The target was the small subunit of molybdopterin converting factor from Nitrososphaerota.

Target sequence: MKCHIDLLEMALTVNFYSSYLRRAAGGETIRLEESPRTVRELLDLLAAKLGKSFEELVYDPRQKTLKRAIVLLVNGHSIKMLKGLDTPLHPDDNVSIDTVEVIEVVGGG

Starting antibody Fv, with heavy (H:) and light (L:) chains each numbered sequentially: VH: QVKLQQSGAEFVKAGASVKLSCKTSGYTFTGYDIHWVKQSPGQGLEWIGEILTGSGITNYNQKFKGKATLTVDKSSSTAYMHLNSLTSEDSAVYYCTSWGRFTSSWGQGTTVTVSS VL: DIELTQSPLSLPVSLGDQASISCTSSQSIPSINGLQFLHWYLQKPGQSPKLLIYTASKRASGVPDRFSGSGSGTDFTLKISRVEAADLGIYFCSQEAPGSQTFGGGTKLEIK

In silico complex, binder last:
Amino acid sequence: MKCHIDLLEMALTVNFYSSYLRRAAGGETIRLEESPRTVRELLDLLAAKLGKSFEELVYDPRQKTLKRAIVLLVNGHSIKMLKGLDTPLHPDDNVSIDTVEVIEVVGGG
Amino acid sequence: QVKLQQSGAEFVKAGASVKLSCKTSGYTFTGYDIHWVKQSPGQGLEWIGEILTGSGITNYNQKFKGKATLTVDKSSSTAYMHLNSLTSEDSAVYYCTSWGRFTSSWGQGTTVTVSS
Amino acid sequence: DIELTQSPLSLPVSLGDQASISCTSSQSIPSINGLQFLHWYLQKPGQSPKLLIYTASKRASGVPDRFSGSGSGTDFTLKISRVEAADLGIYFCSQEAPGSQTFGGGTKLEIK
């Protein structure tokens, strides 16, 4: 049987690398006391904590969809190469969120 | 909500240096990056630079490289800006400001007056 | 380096007027997930700047709906549908890119 784990020693870390993300999320790094079991649960939790700014840039919690220009890594591996939003998370994991640079050309003015 | 309290006005001679402070409160300091902005008399705003309070990484406006140095003291939740080799052109109000959750918070400003 | 040019530099109004302020960027402002990181601030006399509009069109918390922002690419506009005394001051646009920011030169909204 698994004994309890001291969350202070094994806190999940979420890093926000893009300056755009830091405007929305409120800083470089968030350490979580909660233990979301999947990337989807993490994103729902972050949407609840950060509110509208996170929803507008990163993740739609009603549609359960990650916004297009967002890259999410779990321990350095893109979730696109894992199980996507169903990728399992553990309490000592490191999650990194970044934006990909997208230059949109505005059609005729 | 982050609140930013800046140090008091500075009256200094040309050639001197000054160190301005910006104390944050309201929640965890590592949740925000700190930016510094100059407002010259009757003029617009100029971005000086930023410091990422968690990592200590800095980015500067090229115009202010060599003039300004940004640091943080995590234990006191205080950001600092050191301005060296002051001239009358450095006389201005200096703001610290931060962003979080698409909210921008600004300190009250510190007036620096440089006499020749 | 992106430069932001505001127009007009001074905008005299009567209370109750509509007001419109322009911010033109020297380069196209990129869109990140539909958001363009161009912002509007109001600095009232004797106060620090306060955020009004973020990402071109979104009102900051507590900002009345008589303020609206619009635009894309290089041309952005702030509109005030009915100017009140509390709206007087200097309006700045700003844009940000990774590791940098710029501000427009300001537009003073004042009584005729």
């Amino acid at each position: 049987m698994k004994c309890h784990i001291d969350l202070l020693e094994m806190a999940l870390t979420v890093n926000f690398y893009s300056s755009y993300l830091r405007r929305a999320a409120g800083g470089e790094t968030i350490r979580l006391e909660e233990s979301p079991r999947t990337v989807r649960e993490l994103l729902d939790l972050l949407a609840a904590k950060l509110g509208k700014s996170f929803e507008e840039l990163v993740y739609d919690p009603r549609q359960k969809t990650l916004k297009r220009a967002i890259v999410l890594l779990v321990n350095g591996h893109s979730i696109k190469m894992l199980k996507g939003l169903d990728t399992p998370l553990h309490p000592d994991d490191n999650v990194s969120i970044d934006t990909v640079e997208v230059i949109e050309v505005v059609g005729g003015g | 909500q982050v609140k930013l309290q800046q140090s008091g006005a500075e009256f200094v001679k040309a050639g001197a240096s000054v160190k301005l402070s910006c104390k944050t409160s309201g929640y965890t300091f590592t949740g925000y990056d700190i930016h510094w902005v100059k407002q010259s008399p009757g003029q617009g705003l100029e971005w000086i630079g930023e410091i990422l309070t968690g990592s200590g990484i800095t980015n500067y406006n090229q115009k202010f490289k060599g003039k300004a140095t940004l640091t943080v003291d995590k234990s006191s939740s205080t950001a600092y800006m050191h301005l060296n080799s002051l001239t009358s052109e450095d006389s201005a109000v200096y703001y610290c400001t931060s962003w979080g959750r698409f909210t921008s918070s600004w300190g009250q400003g510190t007036t620096v007056t440089v006499s020749s | 380096d992106i430069e932001l040019t505001q127009s007009p530099l001074s905008l005299p109004v009567s209370l109750g007027d509509q007001a419109s302020i322009s911010c033109t960027s020297s380069q196209s402002i990129p869109s990140i997930n539909g958001l363009q990181f161009l912002h509007w601030y109001l600095q009232k006399p004797g106060q620090s700047p306060k955020l009004l509009i973020y990402t071109a069109s979104k009102r900051a918390s507590g900002v009345p709906d008589r303020f609206s922002g619009s635009g894309s690419g290089t041309d952005f506009t702030l509109k005030i549908s009915r100017v009140e005394a509390a709206d007087l001051g200097i309006y700045f646009c700003s844009q940000e890119a990774p590791g940098s920011q710029t501000f427009g030169g300001g537009t003073k909204l004042e009584i005729k």

Every structure and every effect on binding described here was predicted by computation rather than measured.

## Variant 1: H:F102R

The H:F102R mutation made the modelled interaction much weaker. In CDR-H3, H:Phe102 had packed against the target's helical residues Arg23, Ala24 and Ser53, sharing a backbone hydrogen bond with Arg23. With arginine, no reliable pose emerged. A flexible, positive side chain was probably a poor substitute for a flat ring beside Arg23. The starting sequence remained the working design.

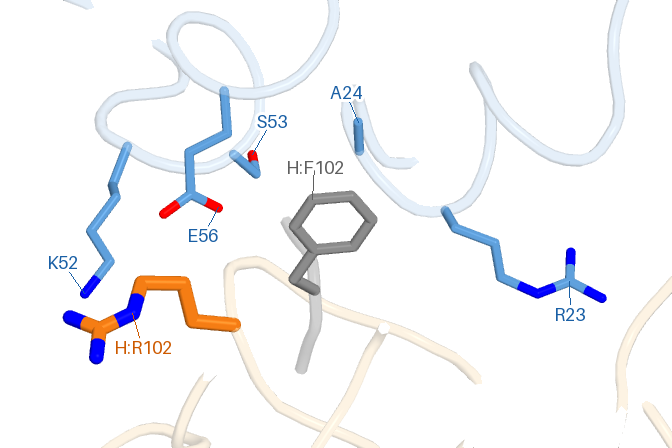
H:F102R laid onto the earlier pose, with the old side chain in gray, the new one in orange and target residues, including Arg23, Ala24 and Ser53, in blue. In every panel, a dashed line is a polar contact in that particular model; the text follows the consensus of the predictions, so the two can differ.

## Variant 2: H:F102W

With H:F102W, the modelled interaction grew stronger. Tryptophan kept the same packing partners and the backbone bond to Arg23, and its broader ring may have covered this patch more fully. That gain came even though L:Ser31 lost its hydrogen bond to the target's Glu104 and L:Phe37 its packing on Arg23. This variant became the working design.

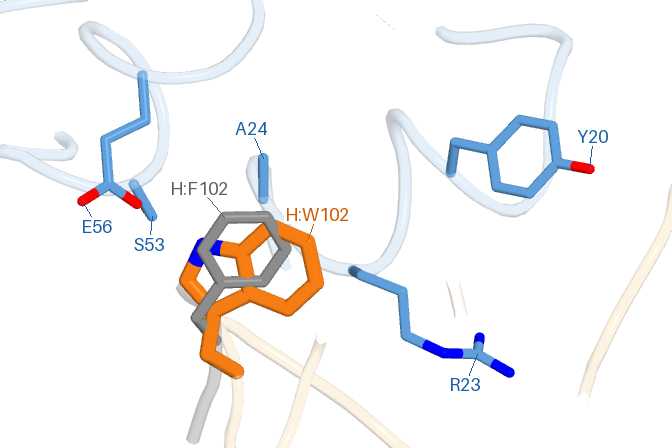
H:F102W beside the target's Arg23, Ala24 and Ser53.

## Variant 3: H:F102W to serine

Changing the same position again, by H:W102S, sharply weakened the modelled interaction. The tryptophan's contacts with Arg23, Ala24 and Ser53 gave way to an uncertain pose. Serine offers little surface for packing, and the series suggested that this position needed a large aromatic ring. Tryptophan stayed.

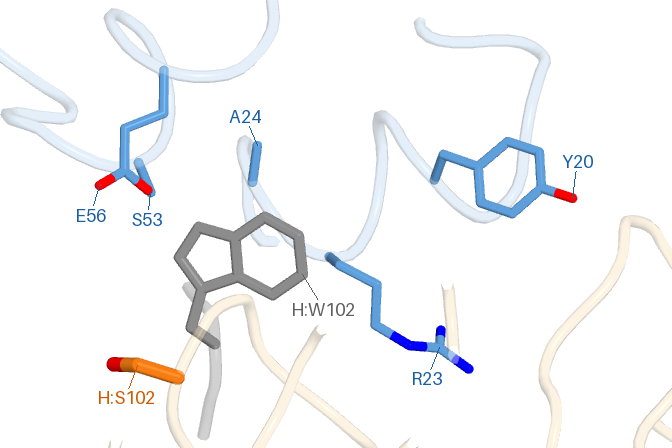
H:W102S laid onto the earlier pose, near the target's Arg23, Ala24 and Ser53.

## Variant 4: L:L35V

L:L35V left the modelled interaction about the same. In CDR-L1, valine packed on the target's Glu56 and Leu57 just as leucine had, so a shorter hydrophobic side chain seemed sufficient. Elsewhere, H:Trp102 gained a hydrogen bond to Ser53 while H:Arg101 lost its backbone bond to Arg23. The mutation was not carried forward.

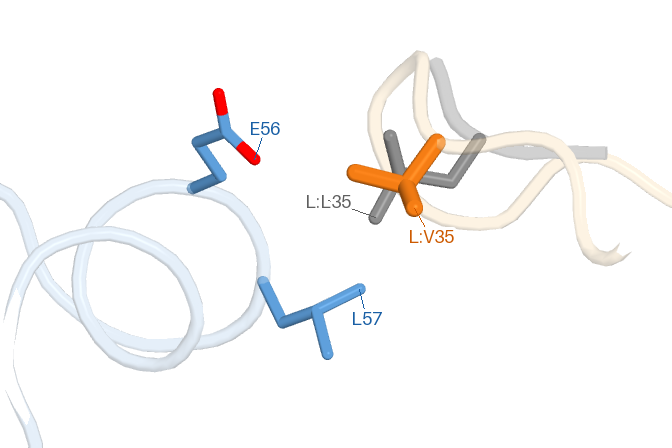
L:L35V beside the target's Glu56 and Leu57.

## Variant 5: H:G31H

The modelled interaction weakened with H:G31H. The CDR-H1 glycine had only grazed the target's Gly27, Glu28 and Thr29, whereas histidine formed a backbone hydrogen bond with Gly27. H:Glu50 also gained a salt bridge to Arg22, but H:Phe29 lost its packing on the target's Ile30 and Leu50. Adding a side chain may have reshaped the loop at a cost that the new bonds did not repay. Glycine was retained.

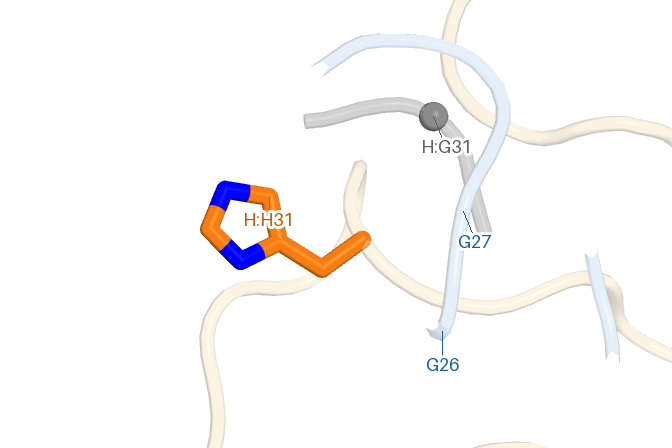
H:G31H near the target's Gly26 and Gly27, with the old binder laid onto the new pose.

## Variant 6: L:A97R

L:A97R strengthened the modelled interaction. This CDR-L3 position only brushed the target's Ser19 and Tyr20 with either side chain, so its own contacts did not explain the gain. On the other chain, H:Phe29 picked up packing on the target's Phe16, Gly27 and Thr29, which hinted at an indirect effect. The mutation joined H:F102W in the working design.

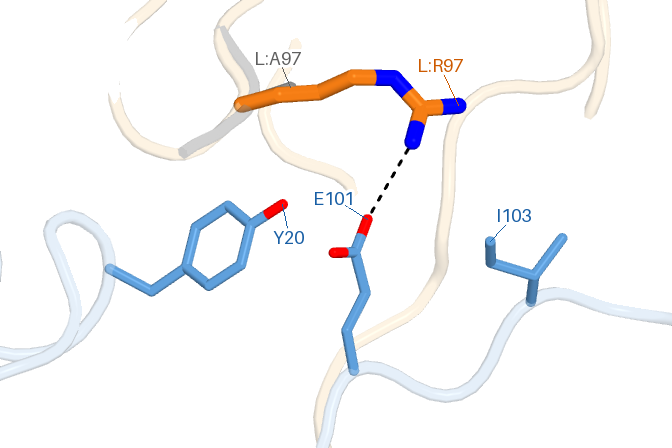
L:A97R with the target's Tyr20, Glu101 and Ile103.

## Variant 7: H:R101L

A large drop in the modelled interaction followed H:R101L. From CDR-H3, the arginine had packed on the target's Ala25 and Leu50 and hydrogen-bonded to the backbone of Lys49 and Leu50. Leucine packed only on Ser53, and H:Phe29 lost contacts too. Arginine's long stem and hydrogen-bonding tip probably both mattered, since leucine is shorter and its side chain cannot bond to backbone oxygens. Arginine stayed in place.

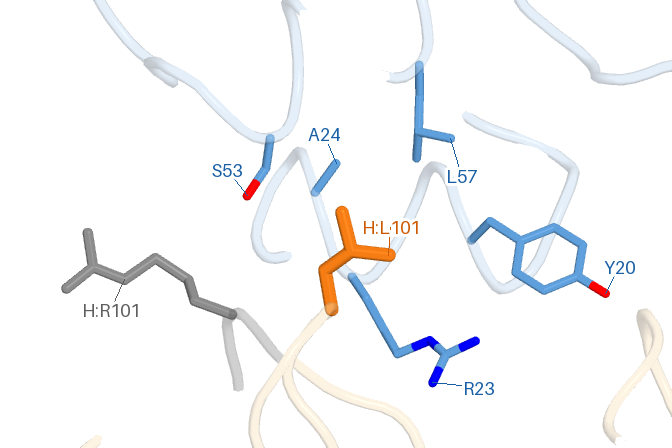
H:R101L near the target's Arg23, Ala24 and Ser53, with the old binder laid onto the new pose.

## Variant 8: H:L52K

Under H:L52K, the modelled interaction became far weaker. The CDR-H2 leucine had rested against the target's Arg22 and Glu28, but lysine found no lasting contact and the binder shifted. Although lysine might have paired with Glu28, it may instead have been repelled by Arg22 while giving up leucine's hydrophobic packing. New contacts from H:Arg101 and H:Trp102 did not compensate, and the variant was dropped.

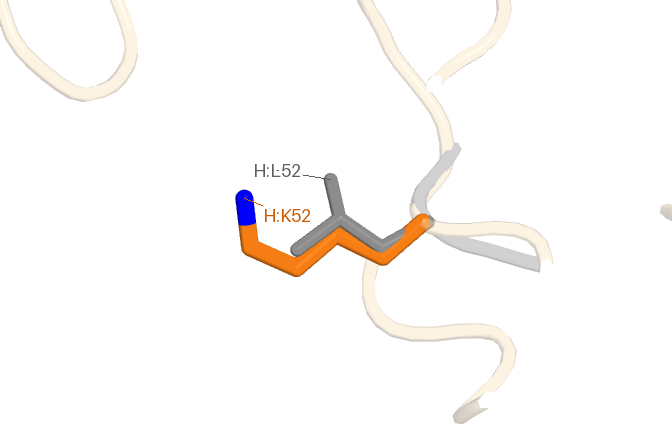
H:L52K with the old binder laid onto the new pose and no target residue close enough to draw.

## Variant 9: L:F37S

L:F37S gave a weaker modelled interaction. Serine still touched the target's Tyr20, as the CDR-L1 phenylalanine had, and L:Pro30 gained a backbone hydrogen bond to that tyrosine. A small polar group probably covered the aromatic ring less well, however, and H:Phe29 also lost packing on Phe16, Gly27 and Thr29. The working design kept L:Phe37.

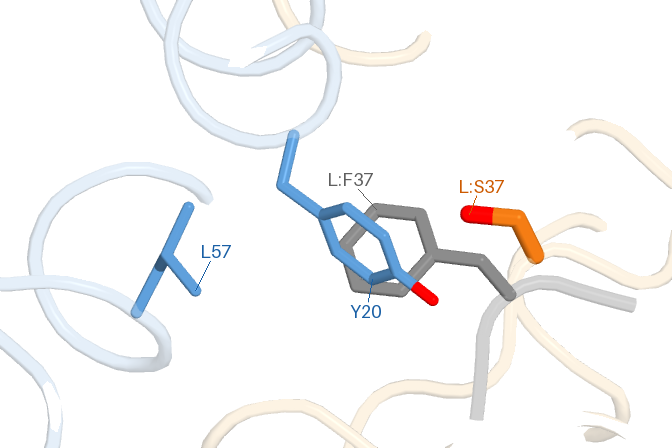
L:F37S beside the target's Tyr20 and Leu57.

## Variant 10: H:D33W

The H:D33W mutation greatly weakened the modelled interaction. In CDR-H1, the aspartate had packed on the target's Arg22 and formed salt bridges with Arg22 and Arg23. With tryptophan, the complex could not be placed with confidence. Removing the negative charge and crowding the site with a bulky ring probably both contributed. The variant was set aside.

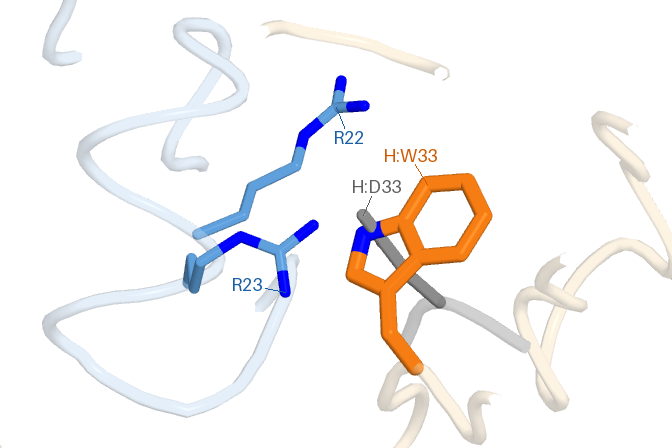
H:D33W with the target's Arg22 and Arg23.

## Variant 11: H:Y32F

Little changed in the strength of the modelled interaction with H:Y32F. The CDR-H1 tyrosine had lain at the margin of the target's Gly27 and Glu28, and phenylalanine made a backbone hydrogen bond to Glu28. Nearby, H:Thr30 lost a hydrogen bond to the backbone of Thr29. The tyrosine hydroxyl appeared dispensable, but removing it brought no advantage, so tyrosine remained.

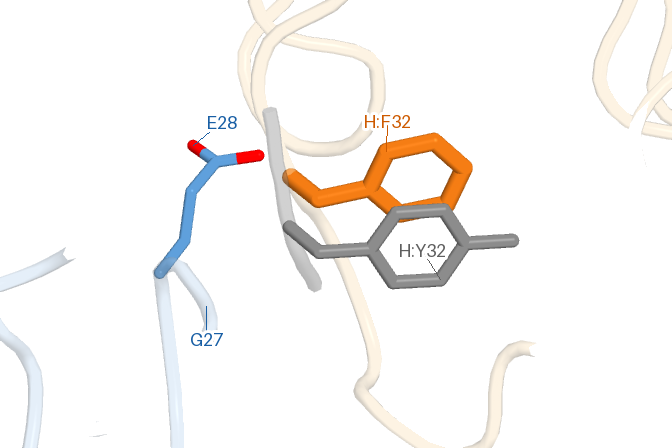
H:Y32F near the target's Gly27 and Glu28.

## Variant 12: H:T30Q

After H:T30Q, the modelled interaction was essentially unchanged. The CDR-H1 threonine had bonded to the backbone of the target's Thr29 through both its main chain and its side chain, and had packed on Arg31. Glutamine kept only the main-chain bond, suggesting that the threonine side chain added little. The working design stayed as it was.

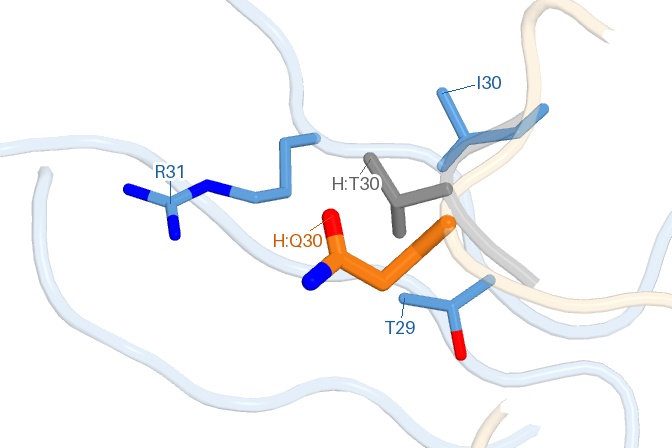
H:T30Q beside the target's Thr29, Ile30 and Arg31.

## Variant 13: H:D33E

H:D33E made the modelled interaction stronger. Glutamate preserved aspartate's packing on Arg22 and its salt bridges to Arg22 and Arg23, and its extra methylene may have let the charges meet at a better distance. H:Trp102 also gained a hydrogen bond to Ser53 and L:Phe37 packed on Leu57, although H:Phe29 lost several contacts. The mutation entered the working design alongside H:F102W and L:A97R.

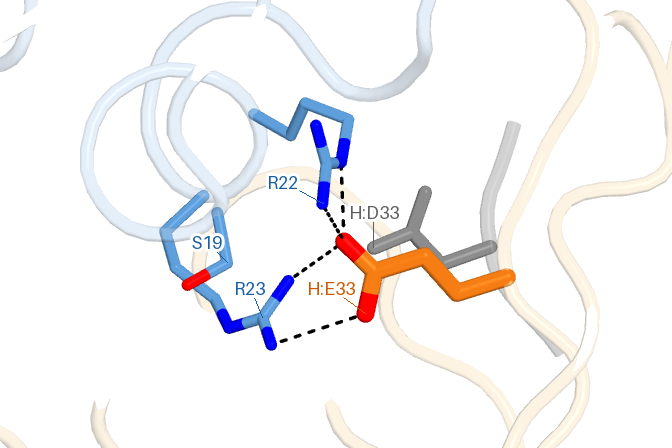
H:D33E with the target's Ser19, Arg22 and Arg23.

## Variant 14: L:E96G

With L:E96G, the modelled interaction fell off steeply. The CDR-L3 glutamate had formed a salt bridge with the target's Arg23, and glycine left no dependable pose. Arg23 apparently needed an acidic partner from the light chain as well as the heavy, though glycine may also have loosened the loop. Glutamate was kept.

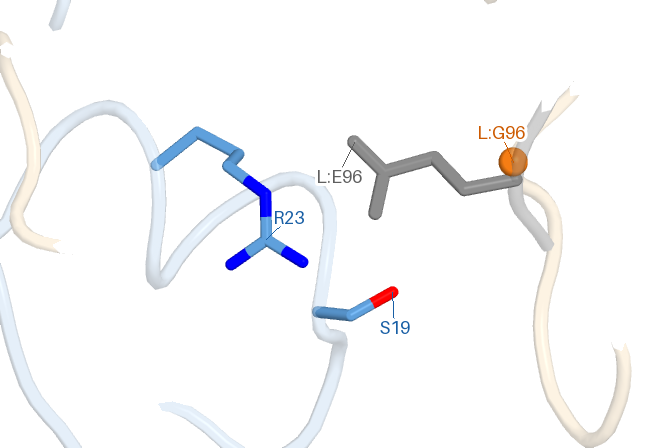
L:E96G laid onto the earlier pose, near the target's Ser19 and Arg23.

## Variant 15: H:W99N

Much weaker modelled binding resulted from H:W99N. The CDR-H3 tryptophan had packed on the target's Arg23. Asparagine still did so and added a backbone hydrogen bond to Arg22, but the pose moved, costing H:Glu33 its salt bridge to Arg23 and H:Leu52 its packing on Arg22. The large ring had probably held the arginine pair in register with these partners. The variant was discarded.

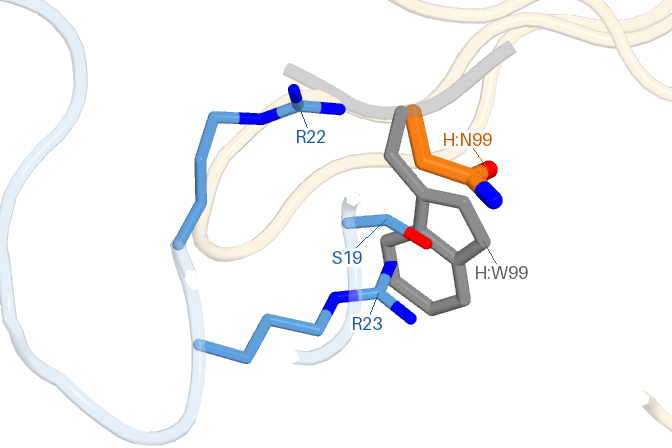
H:W99N near the target's Ser19, Arg22 and Arg23, with the old binder laid onto the new pose.

## Variant 16: H:E33Q

H:E33Q weakened the modelled interaction. Glutamine has nearly glutamate's shape but no charge, and in place of salt bridges to Arg22 and Arg23 it made only glancing contact. H:Trp102 also lost its hydrogen bonds to Arg23 and Ser53. Together with the aspartate and tryptophan results, this pointed to negative charge as the main requirement here. H:Glu33 was retained.

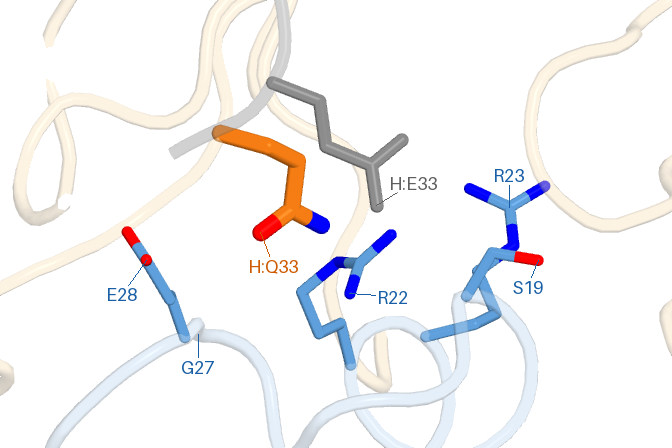
H:E33Q with the target's Arg22, Arg23 and Glu28.

## Variant 17: H:Y32V

The modelled interaction held roughly steady with H:Y32V. Tyrosine and valine both merely skirted the target's Glu28, although H:Thr30 lost its backbone bond with Thr29. Since phenylalanine had also made little difference, neither the hydroxyl nor the ring seemed important. The mutation was not adopted.

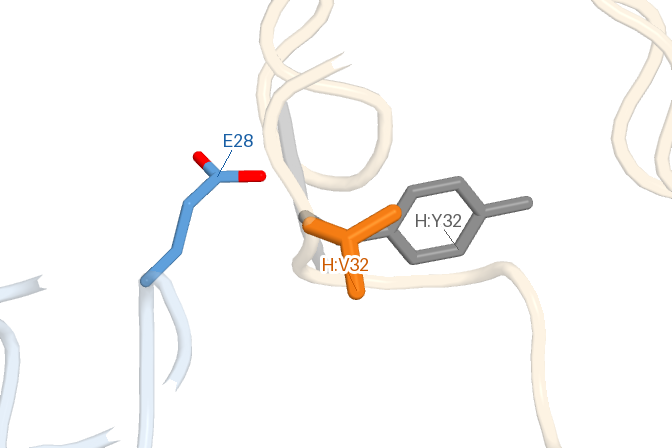
H:Y32V near the target's Glu28.

## Variant 18: L:R97W

L:R97W left the modelled interaction far weaker. Like arginine, tryptophan made scant contact with the target's Ser19 and Tyr20, while L:Ile32 lost its packing on Thr99. These small changes did not account for so large a drop, though a rigid, bulky ring may have disturbed the neighbouring loops. Arginine remained.

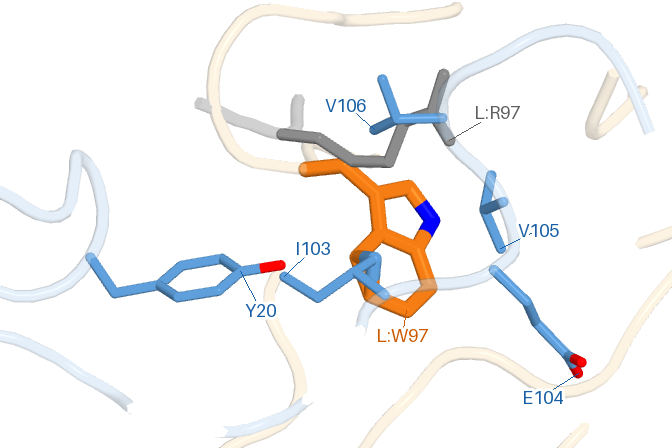
L:R97W with the target's Tyr20, Ile103 and Glu104.

## The resulting design

The best design was variant 13, carrying H:F102W, L:A97R and H:D33E. Its modelled interaction was far stronger than that of the starting antibody, and its interface was predicted with confidence.

Final sequence: VH: QVKLQQSGAEFVKAGASVKLSCKTSGYTFTGYEIHWVKQSPGQGLEWIGEILTGSGITNYNQKFKGKATLTVDKSSSTAYMHLNSLTSEDSAVYYCTSWGRWTSSWGQGTTVTVSS VL: DIELTQSPLSLPVSLGDQASISCTSSQSIPSINGLQFLHWYLQKPGQSPKLLIYTASKRASGVPDRFSGSGSGTDFTLKISRVEAADLGIYFCSQERPGSQTFGGGTKLEIK

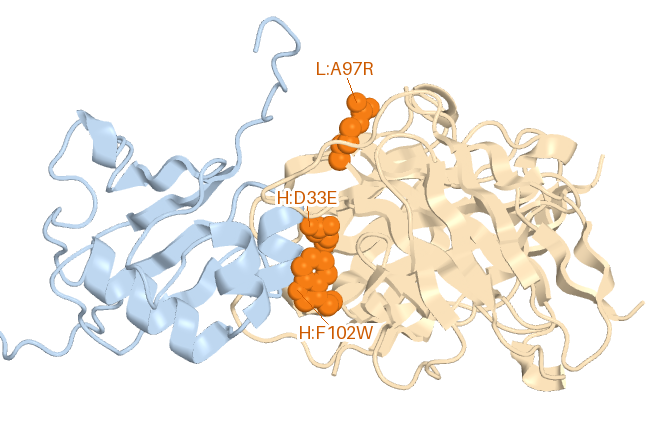
The whole final complex, with the target in pale blue, the binder in pale orange and the side chains that differ from the start as orange spheres.

## What the predictions favored

The modelled interface centred on the target's helical Arg22 and Arg23. The predictions favored acidic partners for them, glutamate at both H:33 and L:96, with large aromatic rings against Arg23, tryptophan at both H:99 and H:102. Around this core, they favored hydrophobic H:Leu52 against Arg22 and Glu28, aromatic L:Phe37 against Tyr20, and H:Arg101 reaching the backbone at Lys49. Glycine was preferred to histidine at H:31, and arginine did best at L:97 for reasons its contacts left unclear. H:30, H:32 and L:35 tolerated the substitutions tried.

The changes to avoid were removing the acidic groups, shrinking the aromatic rings, placing positive charge at H:52 or H:102, shortening H:Arg101 to leucine, and putting tryptophan at H:33 or L:97. An extra hydrogen bond did not make up for lost charge pairing or packing in these predictions.